How can a small protein grip a surface where greasy side chains lie among long, charged ones? At this site on an SCP2 sterol-binding domain-containing protein from an Actinomycetes bacterium, helices present leucine, valine and proline beside lysine and arginine, flanked by loops and a strand edge. A binder has to cover the nonpolar parts while satisfying the polar groups it takes away from water.

The target sequence is MGGLNMPEFPTEDWFQAYVEAINASEEYAEFAATWEGDVVIQIDAEPDKGVTEDVHGLLDLWHGGCRGGGIVDEERAAAAEFAVRAPYSRWKDVIHGDLEPIKGLVQGKLRVRGDLPKILRYVKGTQELAYIAGQVDTTFPDES

The starting minibinder is SEYFNITVYDAKEKDGDPNEPKDDDDEPIPGLQELDDQETEGKSDEELIQEVREILAKYYGVSEDKVDISIVEVDD

Computed backbone of the complex, before any changes:
Amino acid sequence: MGGLNMPEFPTEDWFQAYVEAINASEEYAEFAATWEGDVVIQIDAEPDKGVTEDVHGLLDLWHGGCRGGGIVDEERAAAAEFAVRAPYSRWKDVIHGDLEPIKGLVQGKLRVRGDLPKILRYVKGTQELAYIAGQVDTTFPDES
Amino acid sequence: SEYFNITVYDAKEKDGDPNEPKDDDDEPIPGLQELDDQETEGKSDEELIQEVREILAKYYGVSEDKVDISIVEVDD
């Protein structure tokens, strides 16, 4: 019974649930109403925790919504306007609500490829994206 | 690839007091959470980065020259 509607992070099913949650958020729609640019969530592997290869999750963020997303290969990931990169465990901290993403950038726990000043103009939207990720009913490969 | 890196030197351990471990990595930095596209409209990137530097210096209790915002090479 359990786990049928609880996608595992960071699988394709998880990113699809996340895209749906983003598009359901009135707060994100308000905070990011003018945002234009796709973003890759780059998750560095931690094999000891069951994430055996890097994962690149694309989010086609546009005008307060997400027009699609999912796991992509390295070539498509490199073409995205932005990437936010961290090890799996840091992303798990973000999802659990234990790491605020802007503070994570300030502390070097997350790193940004792309126009950082543009991201800093959308702090509220960035924070809402992290909140939304924490609302997805998520399982983790290193937690039973 | 080139990534932005933010470093705050000589910061007090607001988030990691060795005597009383604190779990406040989940708390946003005051001032930064007020940034949006309307508030920052008309500011150059340099002006915005300077405003962020001032906010971080105030939050961590350091002078602004202790806040470094730069681009670094990271092997992909």

All structures here are predicted, and the outcomes come from scoring their interfaces, with nothing measured. Each round mutates the working design, the best so far, and is compared with it. Every mutation is in the 76-residue binder. Residues numbered above 76 belong to the target, and lower-numbered target residues are identified as such.

What happens when Y3H, I29M and Y59F are made together? The modelled interface deteriorates, so the starting design stays. On the binder's first strand, Y3 lies against R85, R111, V112 and R113, and the smaller histidine loses R85. In the helix, F59 lacks the hydroxyl that lets Y59 hydrogen-bond to K103. Loop residue 29 keeps its contacts with K103 and V106, making the other two mutations the likelier causes.

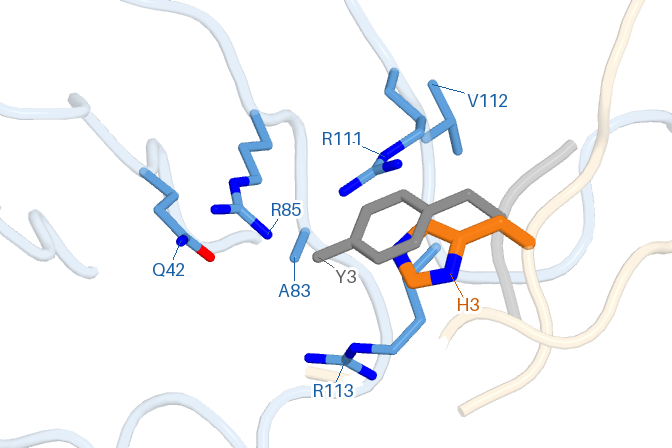
Y3H beside target R85, R111, V112 and R113, with the old side chain gray, the new one orange and target residues blue. The close-ups each come from a single predicted structure, whose polar contacts are dashed; the discussion ignores those that don't recur across predictions.

How does I6W, on the same strand, fare? The prediction is about level, and I6 stays. Isoleucine touches V106 and L116, while tryptophan also reaches L105 and L120. There is room for the ring, but the extra contacts bring no clear benefit.

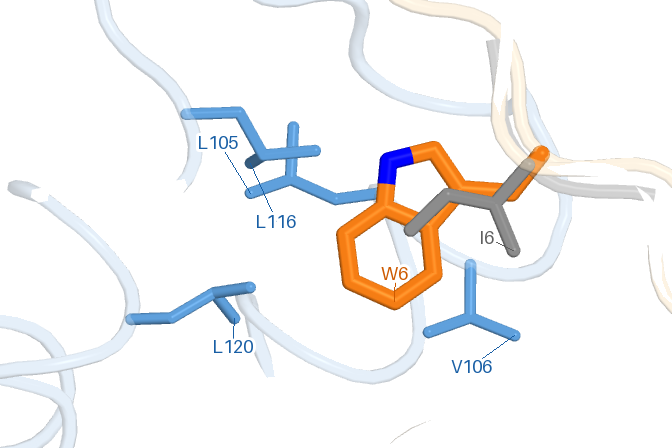
I6W with target L105, V106, L116 and L120.

What does V52F do in the binder's helix? It is predicted to boost binding and joins the working design. Valine only grazes L120, whereas phenylalanine rests against both L120 and V106, probably filling nonpolar space that valine cannot reach. Nearby, binder L32 gains contact with I102, although I6 loses L116.

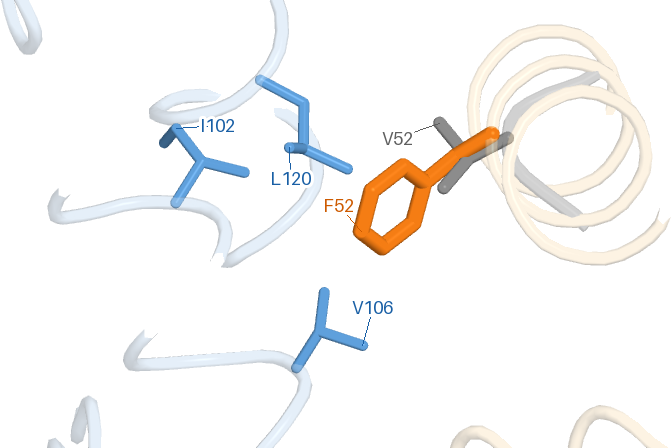
V52F with target I102, V106 and L120.

What comes of E27N, S44V and D45E? The variant is inferior by the score and is dropped. Loop residue 27 keeps its backbone hydrogen bond to K103, and residue 44 only brushes R121 in either form. In the helix, E45 loses the salt bridge that D45 makes with R121, yet remains near the like-charged D115. The longer acid may be poorly placed, though it is not tested alone.

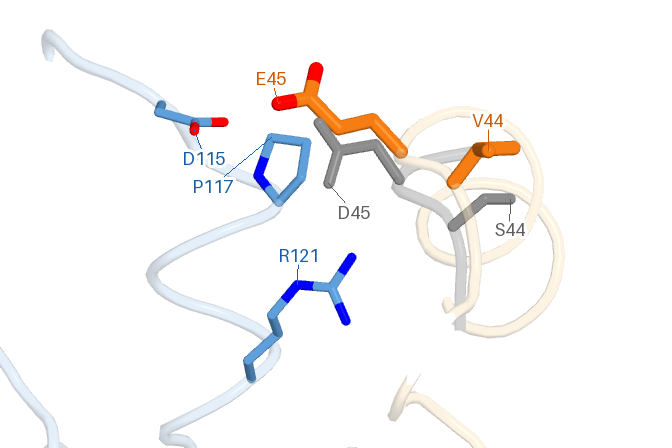
D45E and S44V with target D115, P117 and R121.

How do the loop mutations D26N and D37K compare? Predicted binding is essentially unchanged, and neither is kept. N26 still touches D98 but loses the backbone hydrogen bond to it. K37 gives up all steady contact, including the backbone bond and salt bridge that D37 makes with R121. These links appear dispensable here.

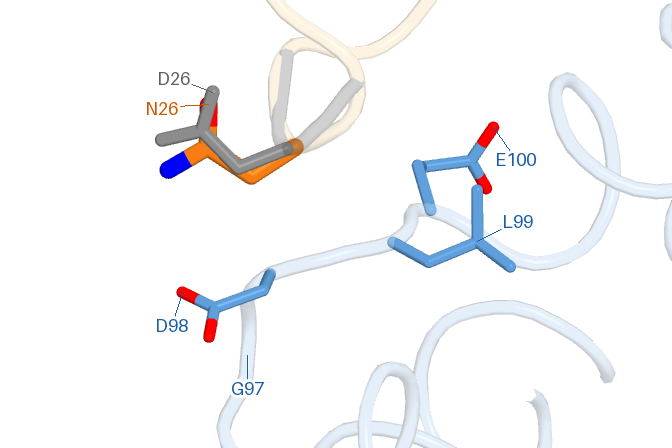
D26N with target G97, D98, L99 and E100.

What follows from E27M, I29K and I49V? The modelled interface deteriorates sharply, and the set is discarded. Loop residues 27 and 29 both lose K103, and the shortened helix residue 49 now scarcely reaches P117. The binder shifts on the target, and its D25 loses L99 and E100. Removing an acid and adding a lysine near K103 could cause repulsion, but the mutations cannot be separated.

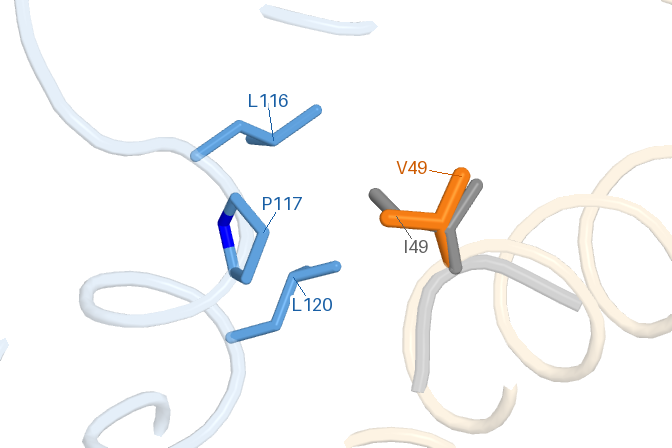
I49V with target L116, P117 and L120.

What does D26N do by itself? The score is much the same, so D26 stays. Asparagine again keeps contact with D98 without the backbone bond. Removing a negative charge beside a target acid might seem helpful, but no advantage shows.

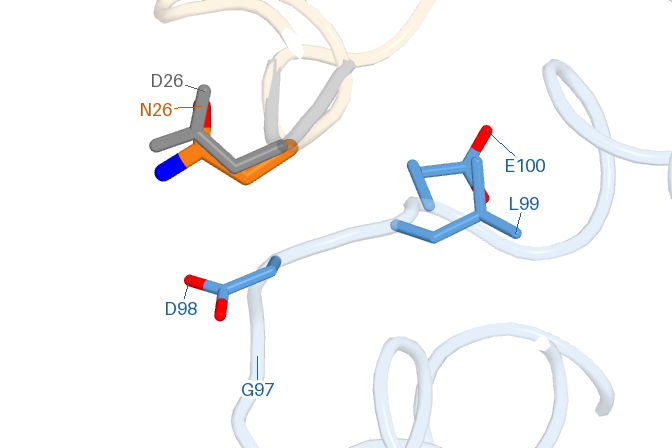
D26N with target G97, D98, L99 and E100.

Where do Y3L and I49L leave the design? It comes out behind in the prediction, and both are dropped. L49 touches P117 as isoleucine does, but L3 retains only R111 and R113, losing R85 and V112. Together with the histidine variant, this suggests that tyrosine's broad ring suits the arginine-rich strands, although both replacements come with other mutations.

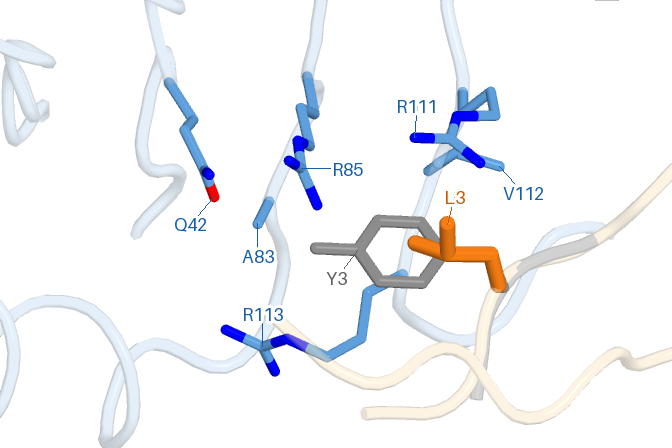
Y3L with target R85, R111, V112 and R113.

What is the effect of F4W, D26N and Q38D? The combination is expected to enhance affinity, and all three are carried forward. W4 preserves the strand's backbone bond to V112 and its contacts with V112 and L116. It also hydrogen-bonds to the backbone of G114, which a phenylalanine side chain cannot do.

In the loop, D38 trades glutamine's hydrogen bonds around target T34 for a salt bridge with K124, while N26 keeps its contact and backbone bond with D98. Since D26N alone makes little difference, F4W, Q38D or both probably supply the gain.

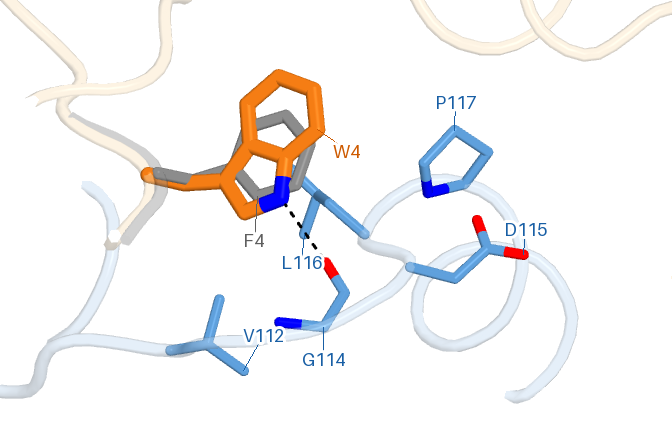
F4W with target V112, G114, L116 and P117.

How do E2Y, D36T and D37K perform? The prediction barely moves, and the working design stands. Strand residue 2 only skims R113 either way. T36 gives up the contacts of D36 along R121 to K124, including hydrogen bonds to the target backbone. K37 keeps the backbone bond to R121 and adds contact with Y122, so this loop seems able to rearrange at little net cost.

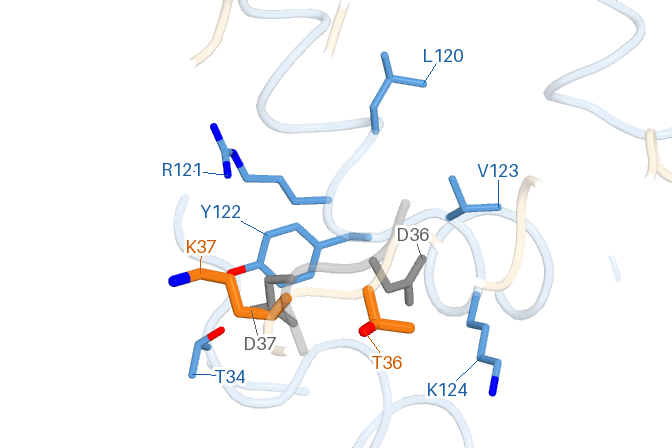
D36T and D37K with target R121, Y122, V123 and K124.

And E2Y and D37K with V8I? The result is again about even, and nothing is adopted. Y2 remains at the fringe, and strand residue 8 has no lasting target contact in either form. K37 lies against R121 and Y122 as binder D36 loses them, possibly an even exchange.

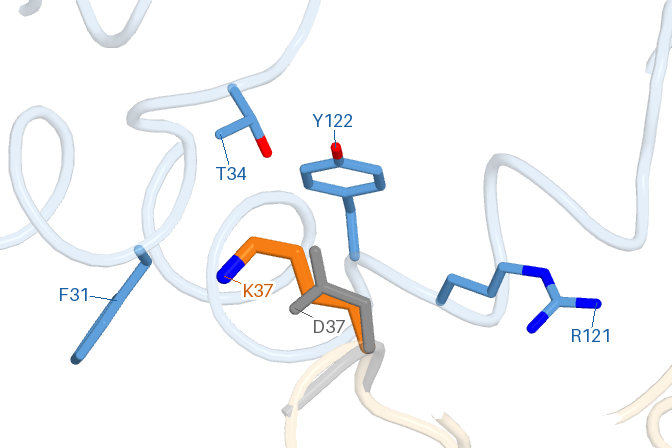
D37K with target F31, T34, R121 and Y122.

What do N26T, P28N and L56Y produce? They are predicted to diminish binding greatly and are not kept. T26 loses D98, N28 loses proline's contact with E100, and the neighbouring D25 and E27 lose their backbone bonds to E100 and K103. Proline may hold this loop in shape. Helix residue 56 still touches V106, but tyrosine's added bulk could also contribute.

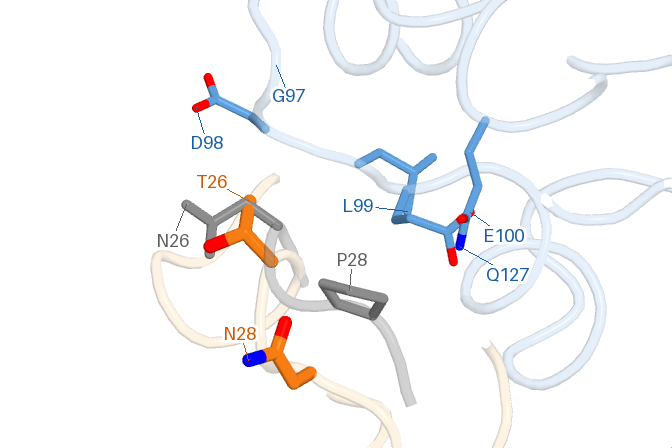
N26T and P28N with target D98, L99 and E100.

How does the design respond to D36R, L48P and Y59I? It is far inferior by the score, and the working design stands. R36 loses the hold on R121 to K124, bringing positive charge to a basic stretch, and I59 loses the hydrogen bond to K103. P48 retains contact with P117, L120 and R121, but proline can strain a helix. Any of these could matter.

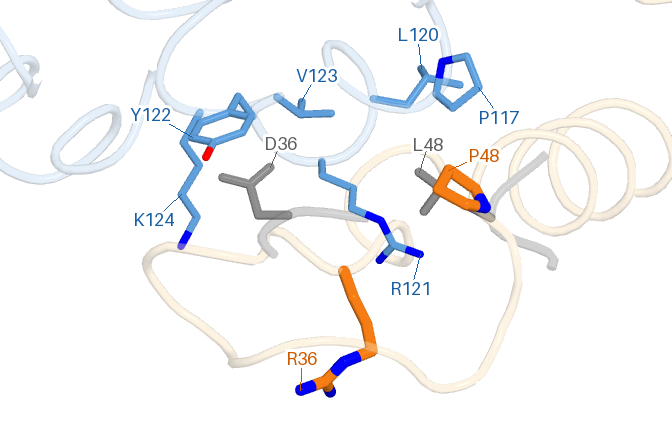
D36R and L48P with target P117, L120, R121 and K124.

What about D37K alone? Predicted binding holds steady, and D37 stays. Lysine keeps the backbone bond to R121 and adds contact with Y122. A bond between backbones needs no particular side-chain charge, which may explain the tolerance.

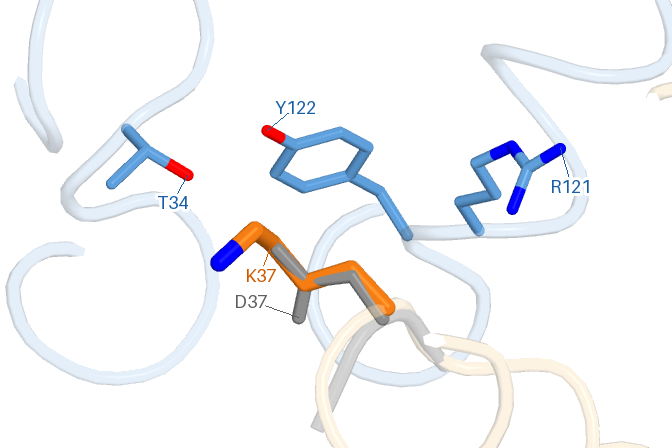
D37K with target T34, R121 and Y122.

What do D23S and Y60F change? The modelled interface is about as good as before, and neither is adopted. Loop residue 23 makes no stable target contact in either form. F60 rests on V106 just as Y60 does, suggesting that this contact does not need the hydroxyl.

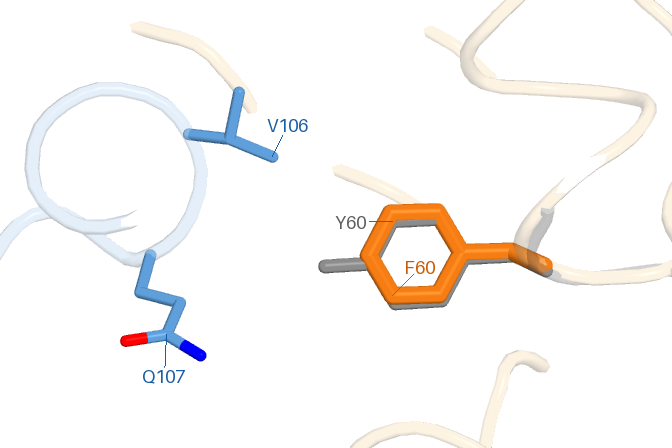
Y60F with target V106 and Q107.

How do D36K and D45V turn out? They are expected to reduce affinity and are dropped. K36 loses the contacts along R121 to K124, apart from a faint touch on R121. V45 keeps P117 and removes the like-charge pairing with D115, but forfeits the R121 salt bridge. Since T36 sheds similar contacts in a level round, the missing bridge or the added positive charge is the likelier cause.

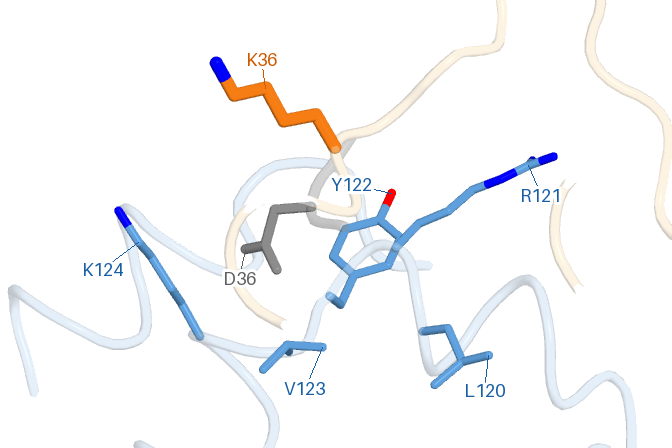
D36K with target R121, Y122, V123 and K124.

What results from D36T with L48V? The pair comes out ahead in the prediction and enters the working design. T36 again only brushes R121, and V48 keeps R121 while losing P117 and L120. Elsewhere in the binder, W4 gains P117, and D37 gains Y122 and a hydrogen bond to target T34. Smaller side chains may let their neighbours settle, but the contacts do not clearly explain the gain, and neither mutation is isolated.

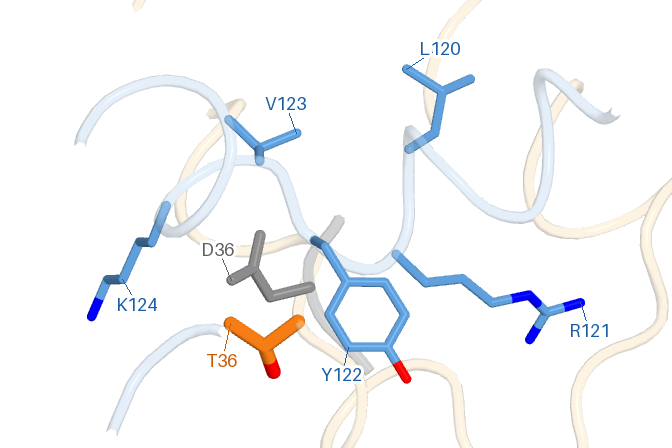
D36T with target L120, R121, Y122 and K124.

What does D25P do in the loop? The score is little changed, so D25 stays. Proline keeps the backbone bond to E100 but loses the L99 contact, the Q107 hydrogen bond and the K109 salt bridge. New hydrogen bonds from binder D23 to Q107 and N26 to G97 may compensate.

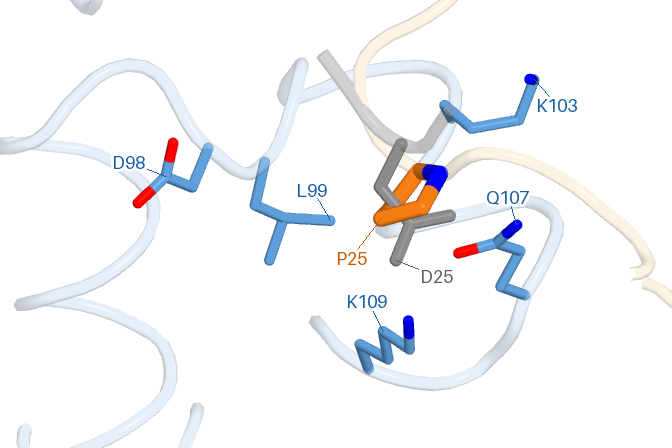
D25P with target L99, Q107 and K109.

How does F52H fare? It is predicted to diminish binding, and F52 remains. Histidine keeps contact with L120 and hydrogen-bonds to its backbone, but loses I102 and V106. The smaller, polar ring seems a poorer fit for this greasy patch, consistent with valine also trailing phenylalanine.

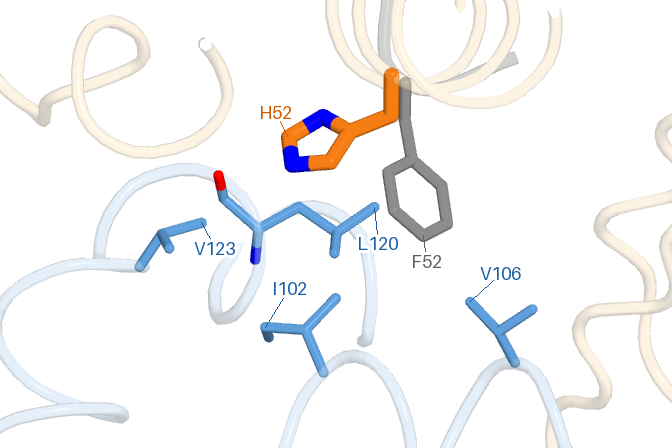
F52H with target I102, V106, L120 and V123.

The best design overall carries F4W, D26N, D36T, Q38D, L48V and V52F. It is far superior to the start by the score, and its interface is predicted with confidence.

Its sequence is SEYWNITVYDAKEKDGDPNEPKDDDNEPIPGLQELTDDETEGKSDEEVIQEFREILAKYYGVSEDKVDISIVEVDD

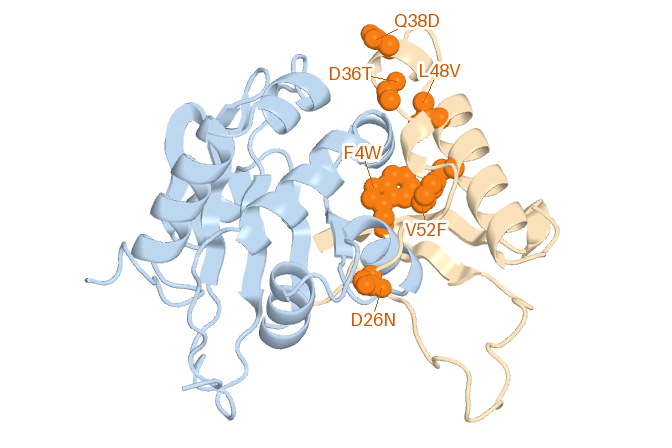
The final complex, with the target pale blue, the binder pale orange and the side chains that differ from the start shown as orange spheres.

For this target, the predictions most clearly favor a large nonpolar ring at binder position 52, against I102, V106 and L120, with hydrophobic residues at 6, 49, 56 and 60 around it. With less certainty, because the mutations come in groups, they favor Y3 across the arginine-rich strands, W4 bonding to V112 and G114, D45 paired with R121, and a hydrogen-bonding tyrosine at 59 near K103. The best design also has an acid at 38 and compact side chains at 36 and 48, while positions 25, 26 and 37 tolerate the replacements tested alone.

The predictions argue against a small or polar residue at 52. More tentatively, they disfavor positive charge at 29 or 36, proline at 48, and changes to E27, P28 and I29 that pull the loop away from D98 to K103.